The starting design is a 94-residue minibinder that lays its second and third helices across strands and loops of stringent starvation protein B, from Alphaproteobacteria. All structures and outcomes here come from comparing computed models, with nothing measured.

Target: MSDDLPDSLIPYDEIVQEALRAVVGRVLDEVQQTGGLPGTHHFYITFKTQAPDVDIPKHLVERFPDEMTIVLQNKFWDLKVSDQHFEVSLTFNQVAAHLVIPFSAITAFVDPAVNFALQFQVQSDEIPEPHDEAENDGPQVTNEDGSNVVTVDFGKKK

Starting binder: GKSSIRKELEKLYSKLKNGEKVSDSEIFKVAYALDEEDSDGQSYYDKFMDKAFELVNEAQKEMKGGDKETQARAINIMQLKLIKFLMEMLEQIQ

Backbone model:
């Protein structure tokens, strides 16, 4: 039997993803408390634009109907971090926009200055494939070229 | 000064052409040093951030579903475009 390991009664993948999403929250909370990113840091934050409780201007959803990446460096304001989401204001084409982004909507968080990167799966209507698939079951960093990437990979469960 | 910014951009450009890795943070650091305004009072840094938003999302689209080689090429193209855009803005300042 290719799946001799029992199905886990503990949802480790979900627990790990929640813990890693909390890391994003703590990083952003640090930025909020200090009033800016340290030194040369900037963040790429990628999220599903049509995920539940995402609130961004309609024209951004029209332009990015699936995923959108925002770039945080120096010019942002009204950064607020809550248990379930963060809010931030940025300009896009010199027009201010206020964004409300649940952590559950985030698919990637990247800080290139220190090669730190997290990738998340957003839960969807997709039906999981059988356990013997070659897919990774946990958070992992997928950008391995052109940057120093911190890989968080729990590997394939056996 | 502006001549040192130009030298840094030329250094980063050369690294990419030689297949060396460049961190996005090195490019963004140069953009931060160009925090001046054009003749209309618009910040060159803000122009860079608008361009970076476009290029990062373009690169993410190119990397989606791609293998490691495709992803590396998309990042390299994005970084070259960012550096060229900075060089163009530097010419406007001078």
């Amino acid at each position: 039997m290719s799946d001799d390991l029992p199905d886990s009664l503990i949802p480790y993948d979900e627990i790990v993803q929640e813990a890693l999403r909390a890391v994003v929250g703590r990083v952003l909370d640090e930025v909020q408390q200090t009033g800016g990113l340290p030194g040369t840091h900037h963040f790429y934050i990628t999220f599903k634009t049509q995920a539940p409780d995402v609130d961004i201007p309609k024209h951004l959803v029209e332009r990015f109907p699936d995923e959108m990446t925002i770039v945080l460096q120096n010019k942002f304001w009204d950064l607020k971090v809550s248990d379930q989401h963060f809010e931030v204001s940025l300009t896009f084409n010199q027009v201010a926009a206020h964004l409300v982004i649940p952590f559950s909507a985030i698919t990637a968080f990247v800080d290139p200055a220190v090669n730190f990167a997290l990738q998340f799966q957003v839960q969807s209507d997709e039906i999981p494939e059988p356990h013997d698939e070659a897919e990774n079951d946990g958070p992992q960093v997928t950008n391995e070229d052109g940057s120093n990437v911190v890989t968080v990979d729990f590997g394939k469960k056996k | 000064g502006k001549s040192s910014i130009r030298k840094e951009l030329e250094k980063l450009y050369s690294k990419l052409k030689n297949g060396e890795k460049v961190s996005d943070s090195e490019i963004f650091k140069v953009a931060y040093a160009l925090d001046e305004e054009d003749s209309d009072g618009q910040s060159y840094y803000d122009k860079f951030m608008d361009k970076a938003f476009e290029l990062v999302n373009e690169a993410q689209k190119e990397m989606k579903g791609g293998d490691k080689e495709t992803q590396a090429r998309a990042i390299n193209i994005m970084q070259l475009k960012l550096i060229k855009f900075l060089m163009e803005m530097l010419e406007q300042i001078q």

The binder's F28, M49, F53 and V56 rest on a largely aromatic and nonpolar surface, with hydrogen bonds and salt bridges around them. Below, substituted residues always belong to the binder, and the partners they touch to the target.

Trial 1 changes D to E at position 24, D to N at 46 and F to L at 53. D24 hydrogen-bonds to Y44, D46 pairs with K75, and F53 nestles against F64, M68 and F92. Should we expect weaker binding than with the starting design?

Prediction: Yes, far weaker. No reliable pose emerges. Losing a charge pair and an aromatic ring could both matter, but the effects cannot be separated.

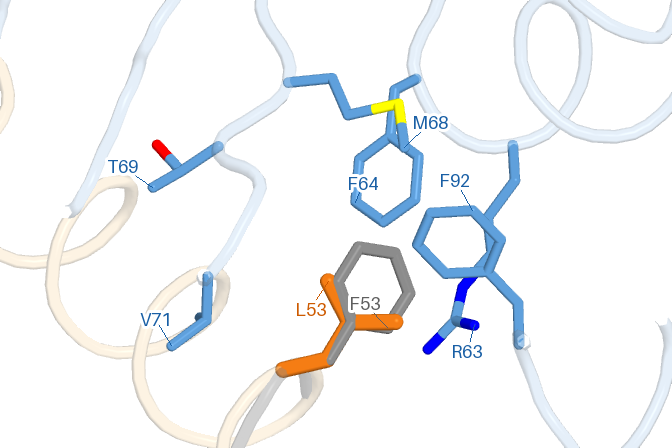
F to L at position 53, overlaid on the earlier pose near F64, M68 and F92, with the old side chain gray, the new orange and target residues blue. Only one of the repeated predictions is pictured each time, with dashes for its possible hydrogen bonds; the discussion ignores those that don't recur across predictions.

Trial 2 changes Y to E at position 32 and K to L at 64. Y32 leans on N74, while K64 forms a salt bridge with D66 near the like-charged K48. How should this variant rank against the running best?

Prediction: Far below it. E32 hydrogen-bonds to Q73, but L64 only grazes E67 and Q119. The lost salt bridge may outweigh any relief from repulsion.

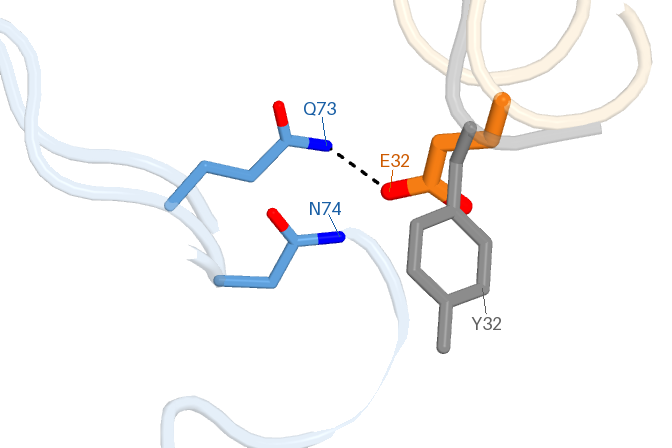
Y to E at position 32, beside Q73 and N74.

Trial 3 changes K to E at position 21, F to D at 28 and A to L at 72. K21 brushes E144 and D145, F28 rests on H42 and V71, and A72 has no lasting partner. Is this likely to hurt the interaction?

Prediction: Yes, badly. The complex cannot be modelled with confidence. Plausibly, one new acid dislikes the acidic loop and the other suits V71 poorly.

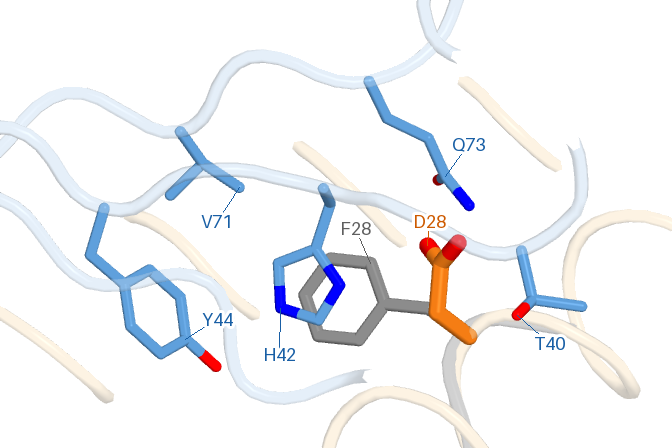
F to D at position 28, overlaid on the earlier pose near H42 and V71.

Trial 4 changes V to Y at both positions 22 and 56. V22 makes no consistent contact, while V56 sits against Y44 and T69. Is the predicted affinity enhanced?

Prediction: No, greatly diminished. The binder finds no convincing placement, perhaps because a ring is too bulky for the space valine fills.

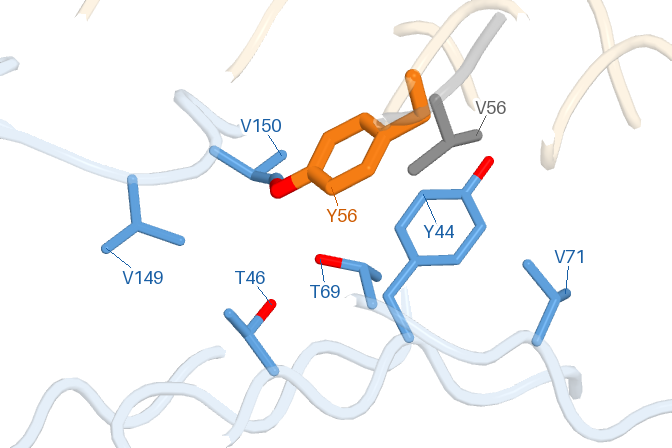
V to Y at position 56, near Y44, T69 and V71.

Trial 5 changes M to W at position 49 and K to Y at 64. M49 touches V71, and K64 pairs with D66. Is this tolerated without loss of predicted affinity?

Prediction: No, much is lost. The pose is uncertain, so crowding by tryptophan and the missing positive charge remain only possible explanations.

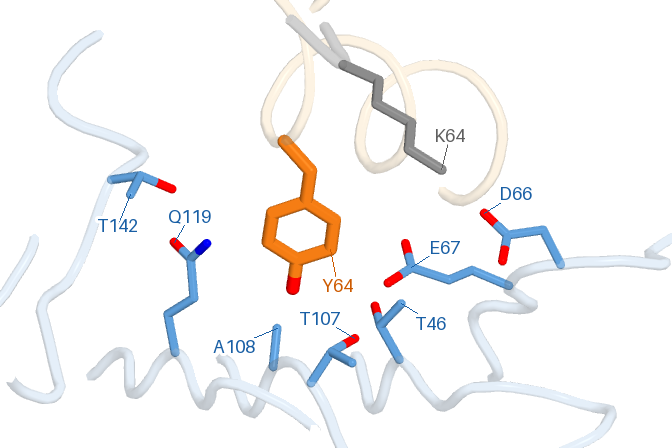
K to Y at position 64, overlaid on the earlier pose near D66 and E67.

Trial 6 changes Q to D at position 42, N to Q at 57 and A to E at 72. Q42 hydrogen-bonds to Q94, N57 touches F64 and bonds to the backbone of T69, and A72 has no regular partner. Should we expect weaker binding?

Prediction: Yes, far weaker, with no dependable pose. Hydrogen bonds need precise geometry, so even lengthening asparagine could contribute.

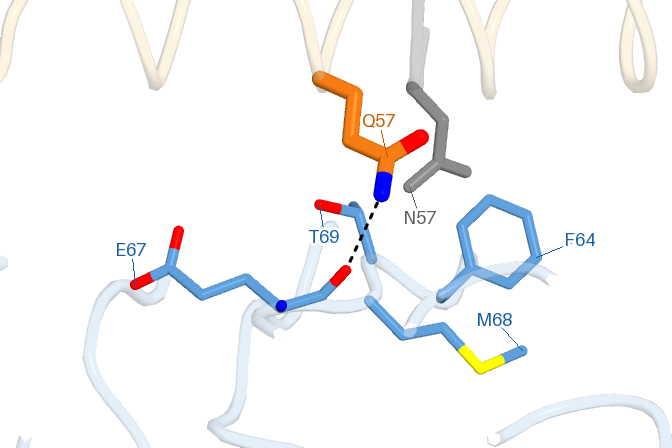
N to Q at position 57, beside F64 and T69.

Trial 7 changes S to N at position 23 and Y to E at 45. S23 bonds to the backbone of P112, while Y45 lies along Q73, N74 and K75, hydrogen-bonding to Q73. Where should this variant rank?

Prediction: Above the running best, so both substitutions carry forward. N23 keeps the backbone bond, presses against P112 and adds a hydrogen bond to N115. E45 pairs with K75. Elsewhere, the binder's M49 gains Q73 and its Y32 leaves N74. Either new polar link could explain the gain.

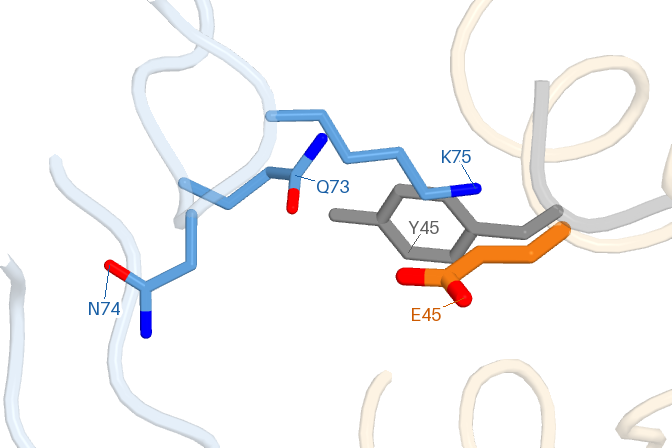
Y to E at position 45, beside Q73, N74 and K75.

Trial 8 changes E to K at position 45 and F to D at 53. E45 pairs with K75, and F53 meets F64, M68 and F92. Is the interaction likely to suffer?

Prediction: Yes, severely. No trustworthy pose results. Burying a carboxylate among nonpolar side chains is usually costly, making D53 a natural suspect.

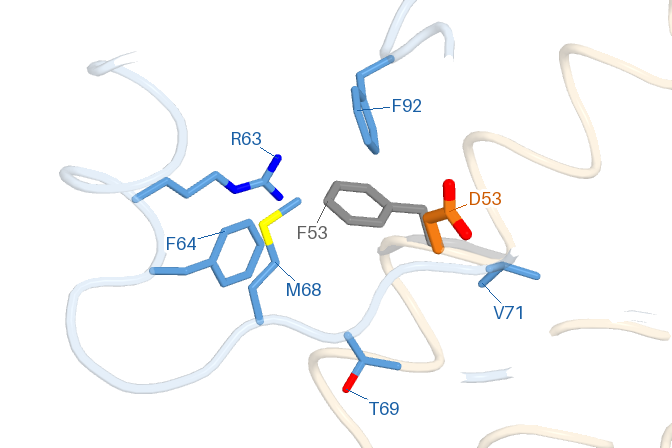
F to D at position 53, overlaid on the earlier pose near F64, M68 and F92.

Trial 9 changes S to L at position 25, F to Y at 28 and E to Q at 54. S25 touches A113, F28 meets H42 and V71, and E54 pairs with R63. Does predicted affinity rise?

Prediction: No, it falls sharply. Y28 adds a hydrogen bond to Y44, but L25 contacts T40 and H41 instead of A113, Q54 loses the salt bridge, and the binder's N23 loses its bond to N115. The losses apparently outweigh the gain.

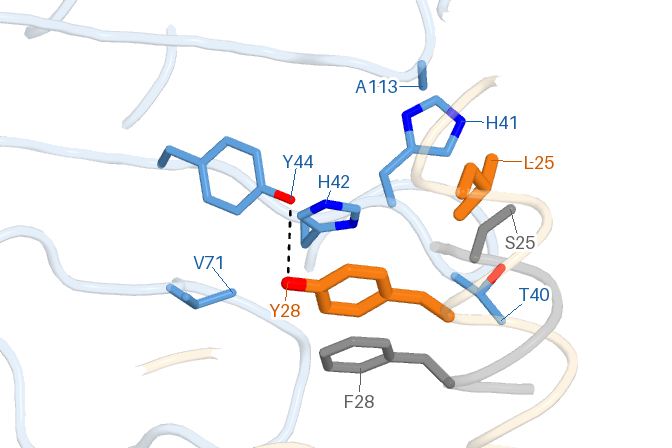
F to Y at position 28 and S to L at 25, near T40, H42, Y44 and A113.

Trial 10 changes Y to K at position 13, S to A at 25 and Q to R at 60. Y13 has no stable partner, S25 touches A113, and Q60 skims T46 and T69. Is predicted affinity preserved?

Prediction: Yes, about unchanged, and the running best stays. K13 remains unengaged, A25 keeps A113, and R60 pairs with E67. A small side chain seems sufficient at 25, and the added salt bridge brings no evident net benefit.

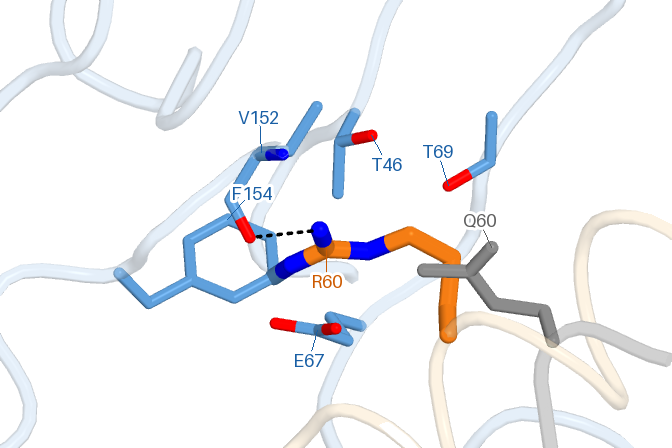
Q to R at position 60, near T46, E67 and T69.

Trial 11 changes Y to R at position 32 and F to Y at 53. Y32 now rests on T40, and F53 on F64, M68 and F92. Should we expect weaker binding?

Prediction: Yes, weaker. R32 bonds to the backbone of G39 and touches Q73 and N74, while Y53 keeps the same partners. The contacts do not explain the decline, though a hydroxyl may be unwelcome in that nonpolar patch.

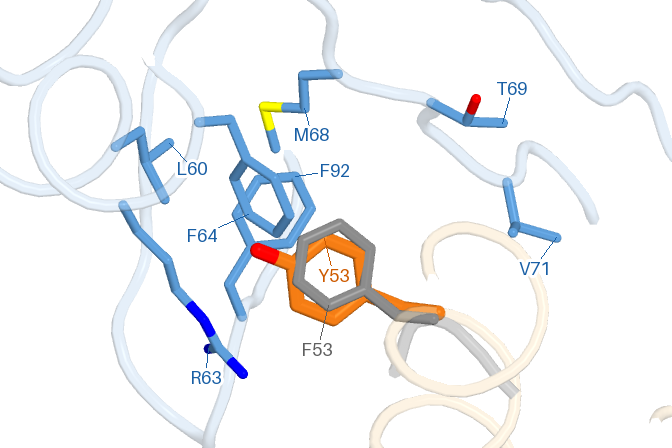
F to Y at position 53, among F64, M68 and F92.

Trial 12 changes Y to Q at position 32, E to K at 45 and M to F at 78. Y32 touches T40, E45 pairs with K75, and M78 makes no sustained contact. How should this variant rank?

Prediction: Above the running best, and all three substitutions carry forward. Q32 hydrogen-bonds to Q73 and N74, and the binder's F78 and F28 both gain contact with Y44. K45 has no steady partner. The amide bonds and aromatic packing may together repay the lost salt bridge. Since K45 is acceptable here, suspicion in trial 8 falls further on D53.

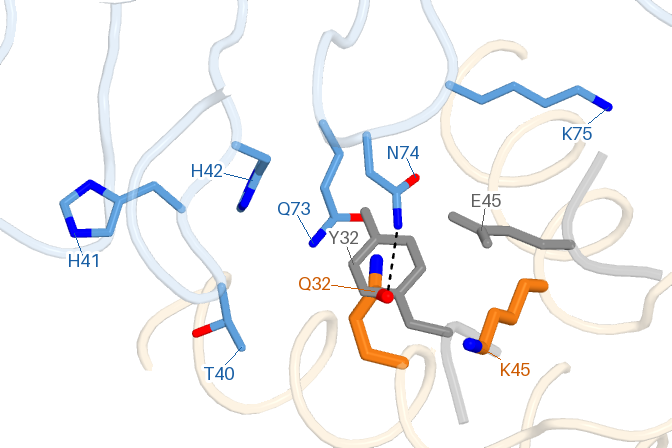
Y to Q at position 32 and E to K at 45, near Q73, N74 and K75.

Trial 13 changes N to L at position 23, M to H at 49 and K to L at 64. N23 bonds to P112 and N115, M49 lies on V71 and Q73, and K64 pairs with D66. Is this likely to hurt binding?

Prediction: Yes, greatly. The binder shifts, L23 scarcely reaches its neighbours, H49 bonds to the backbone of V71, and the backbone of L64 bonds to Q119. These links probably cannot replace the polar anchors that leucine removes.

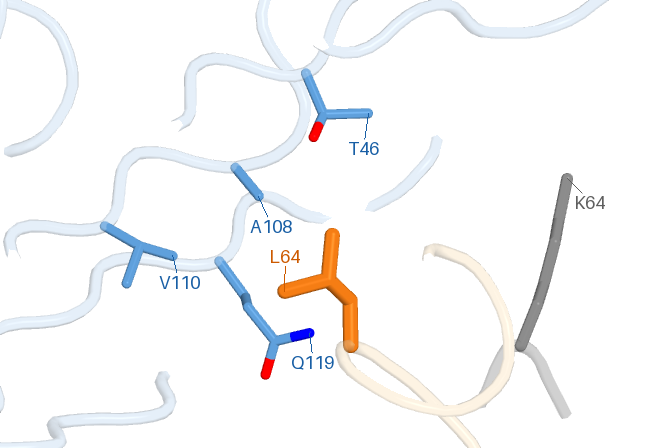
K to L at position 64, near V110 and Q119, with the old binder overlaid on the new pose.

Trial 14 changes K to A at position 29 and A to Q at 52. K29 only lightly touches T40, as A52 does V71. Is predicted affinity enhanced?

Prediction: No, much diminished. A29 loses contact, Q52 presses on V71, and the pose moves. The binder's N23, F28 and Q32 lose packing against P112, V71 and Q73 respectively. The larger glutamine may wedge the surfaces apart.

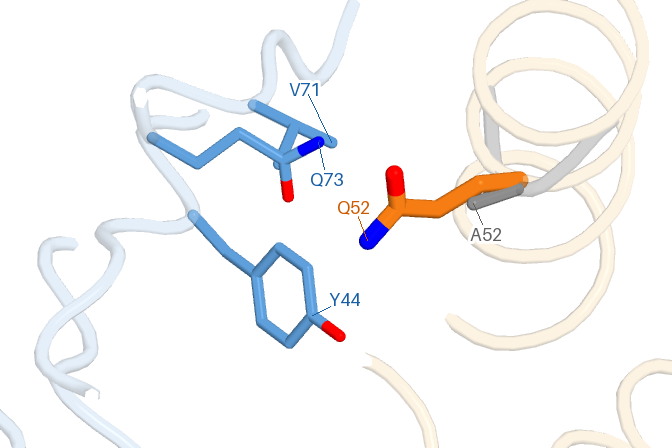
A to Q at position 52, near Y44, V71 and Q73.

Trial 15 changes D to N at position 24, F to H at 78 and Q to F at 79. D24 hydrogen-bonds to Y44, F78 leans on that same ring, and Q79 has no persistent partner. Is this tolerated without loss of predicted affinity?

Prediction: No, the loss is large. No credible pose remains, possibly because both contacts with Y44 are disturbed together.

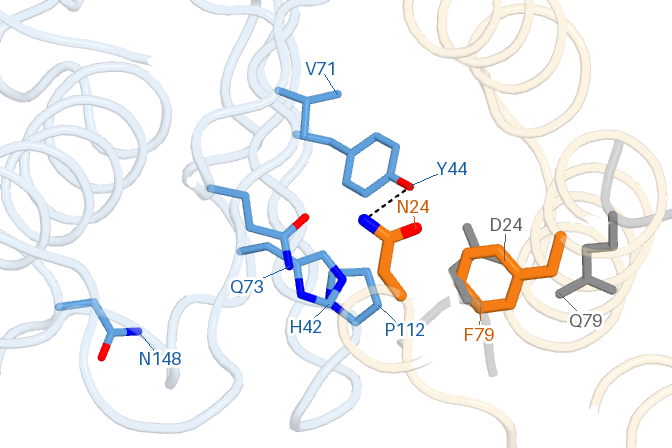
D to N at position 24 and Q to F at 79, near H42, Y44 and P112.

The best design overall comes from trial 12 and is predicted to bind better than the start. It carries S to N at position 23, Y to Q at 32, Y to K at 45 and M to F at 78.

Final binder: GKSSIRKELEKLYSKLKNGEKVNDSEIFKVAQALDEEDSDGQSYKDKFMDKAFELVNEAQKEMKGGDKETQARAINIFQLKLIKFLMEMLEQIQ

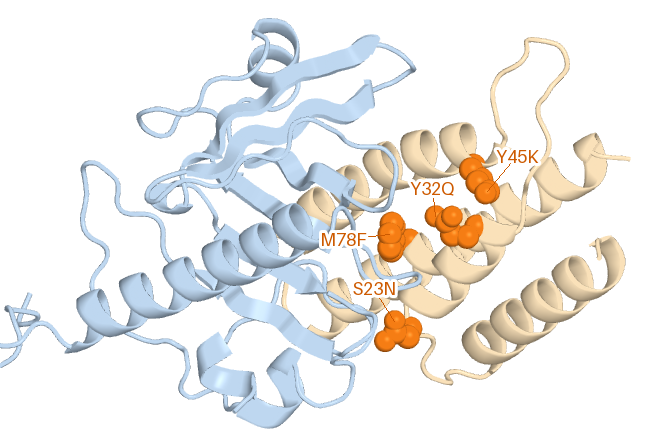
The whole final complex, with the target pale blue, the binder pale orange and side chains that differ from the start as orange spheres.

What does this target want from a binder? With the caution that no substitution was tried alone, the predictions favor a snug nonpolar centre: phenylalanine at 53 against the target's F64, M68 and F92, phenylalanines at 28 and 78 around its Y44, methionine at 49 and valine at 56. They favor small residues at 25 and 52, aspartate at 24 for Y44, and amides at 23, 32, 42 and 57 for hydrogen bonds. They also favor keeping the binder's D46, E54 and K64 opposite the target's K75, R63 and D66, while position 45 accepts either charge. They discourage acids at 28 or 53, extra bulk in the centre, and trading polar anchors for nonpolar side chains.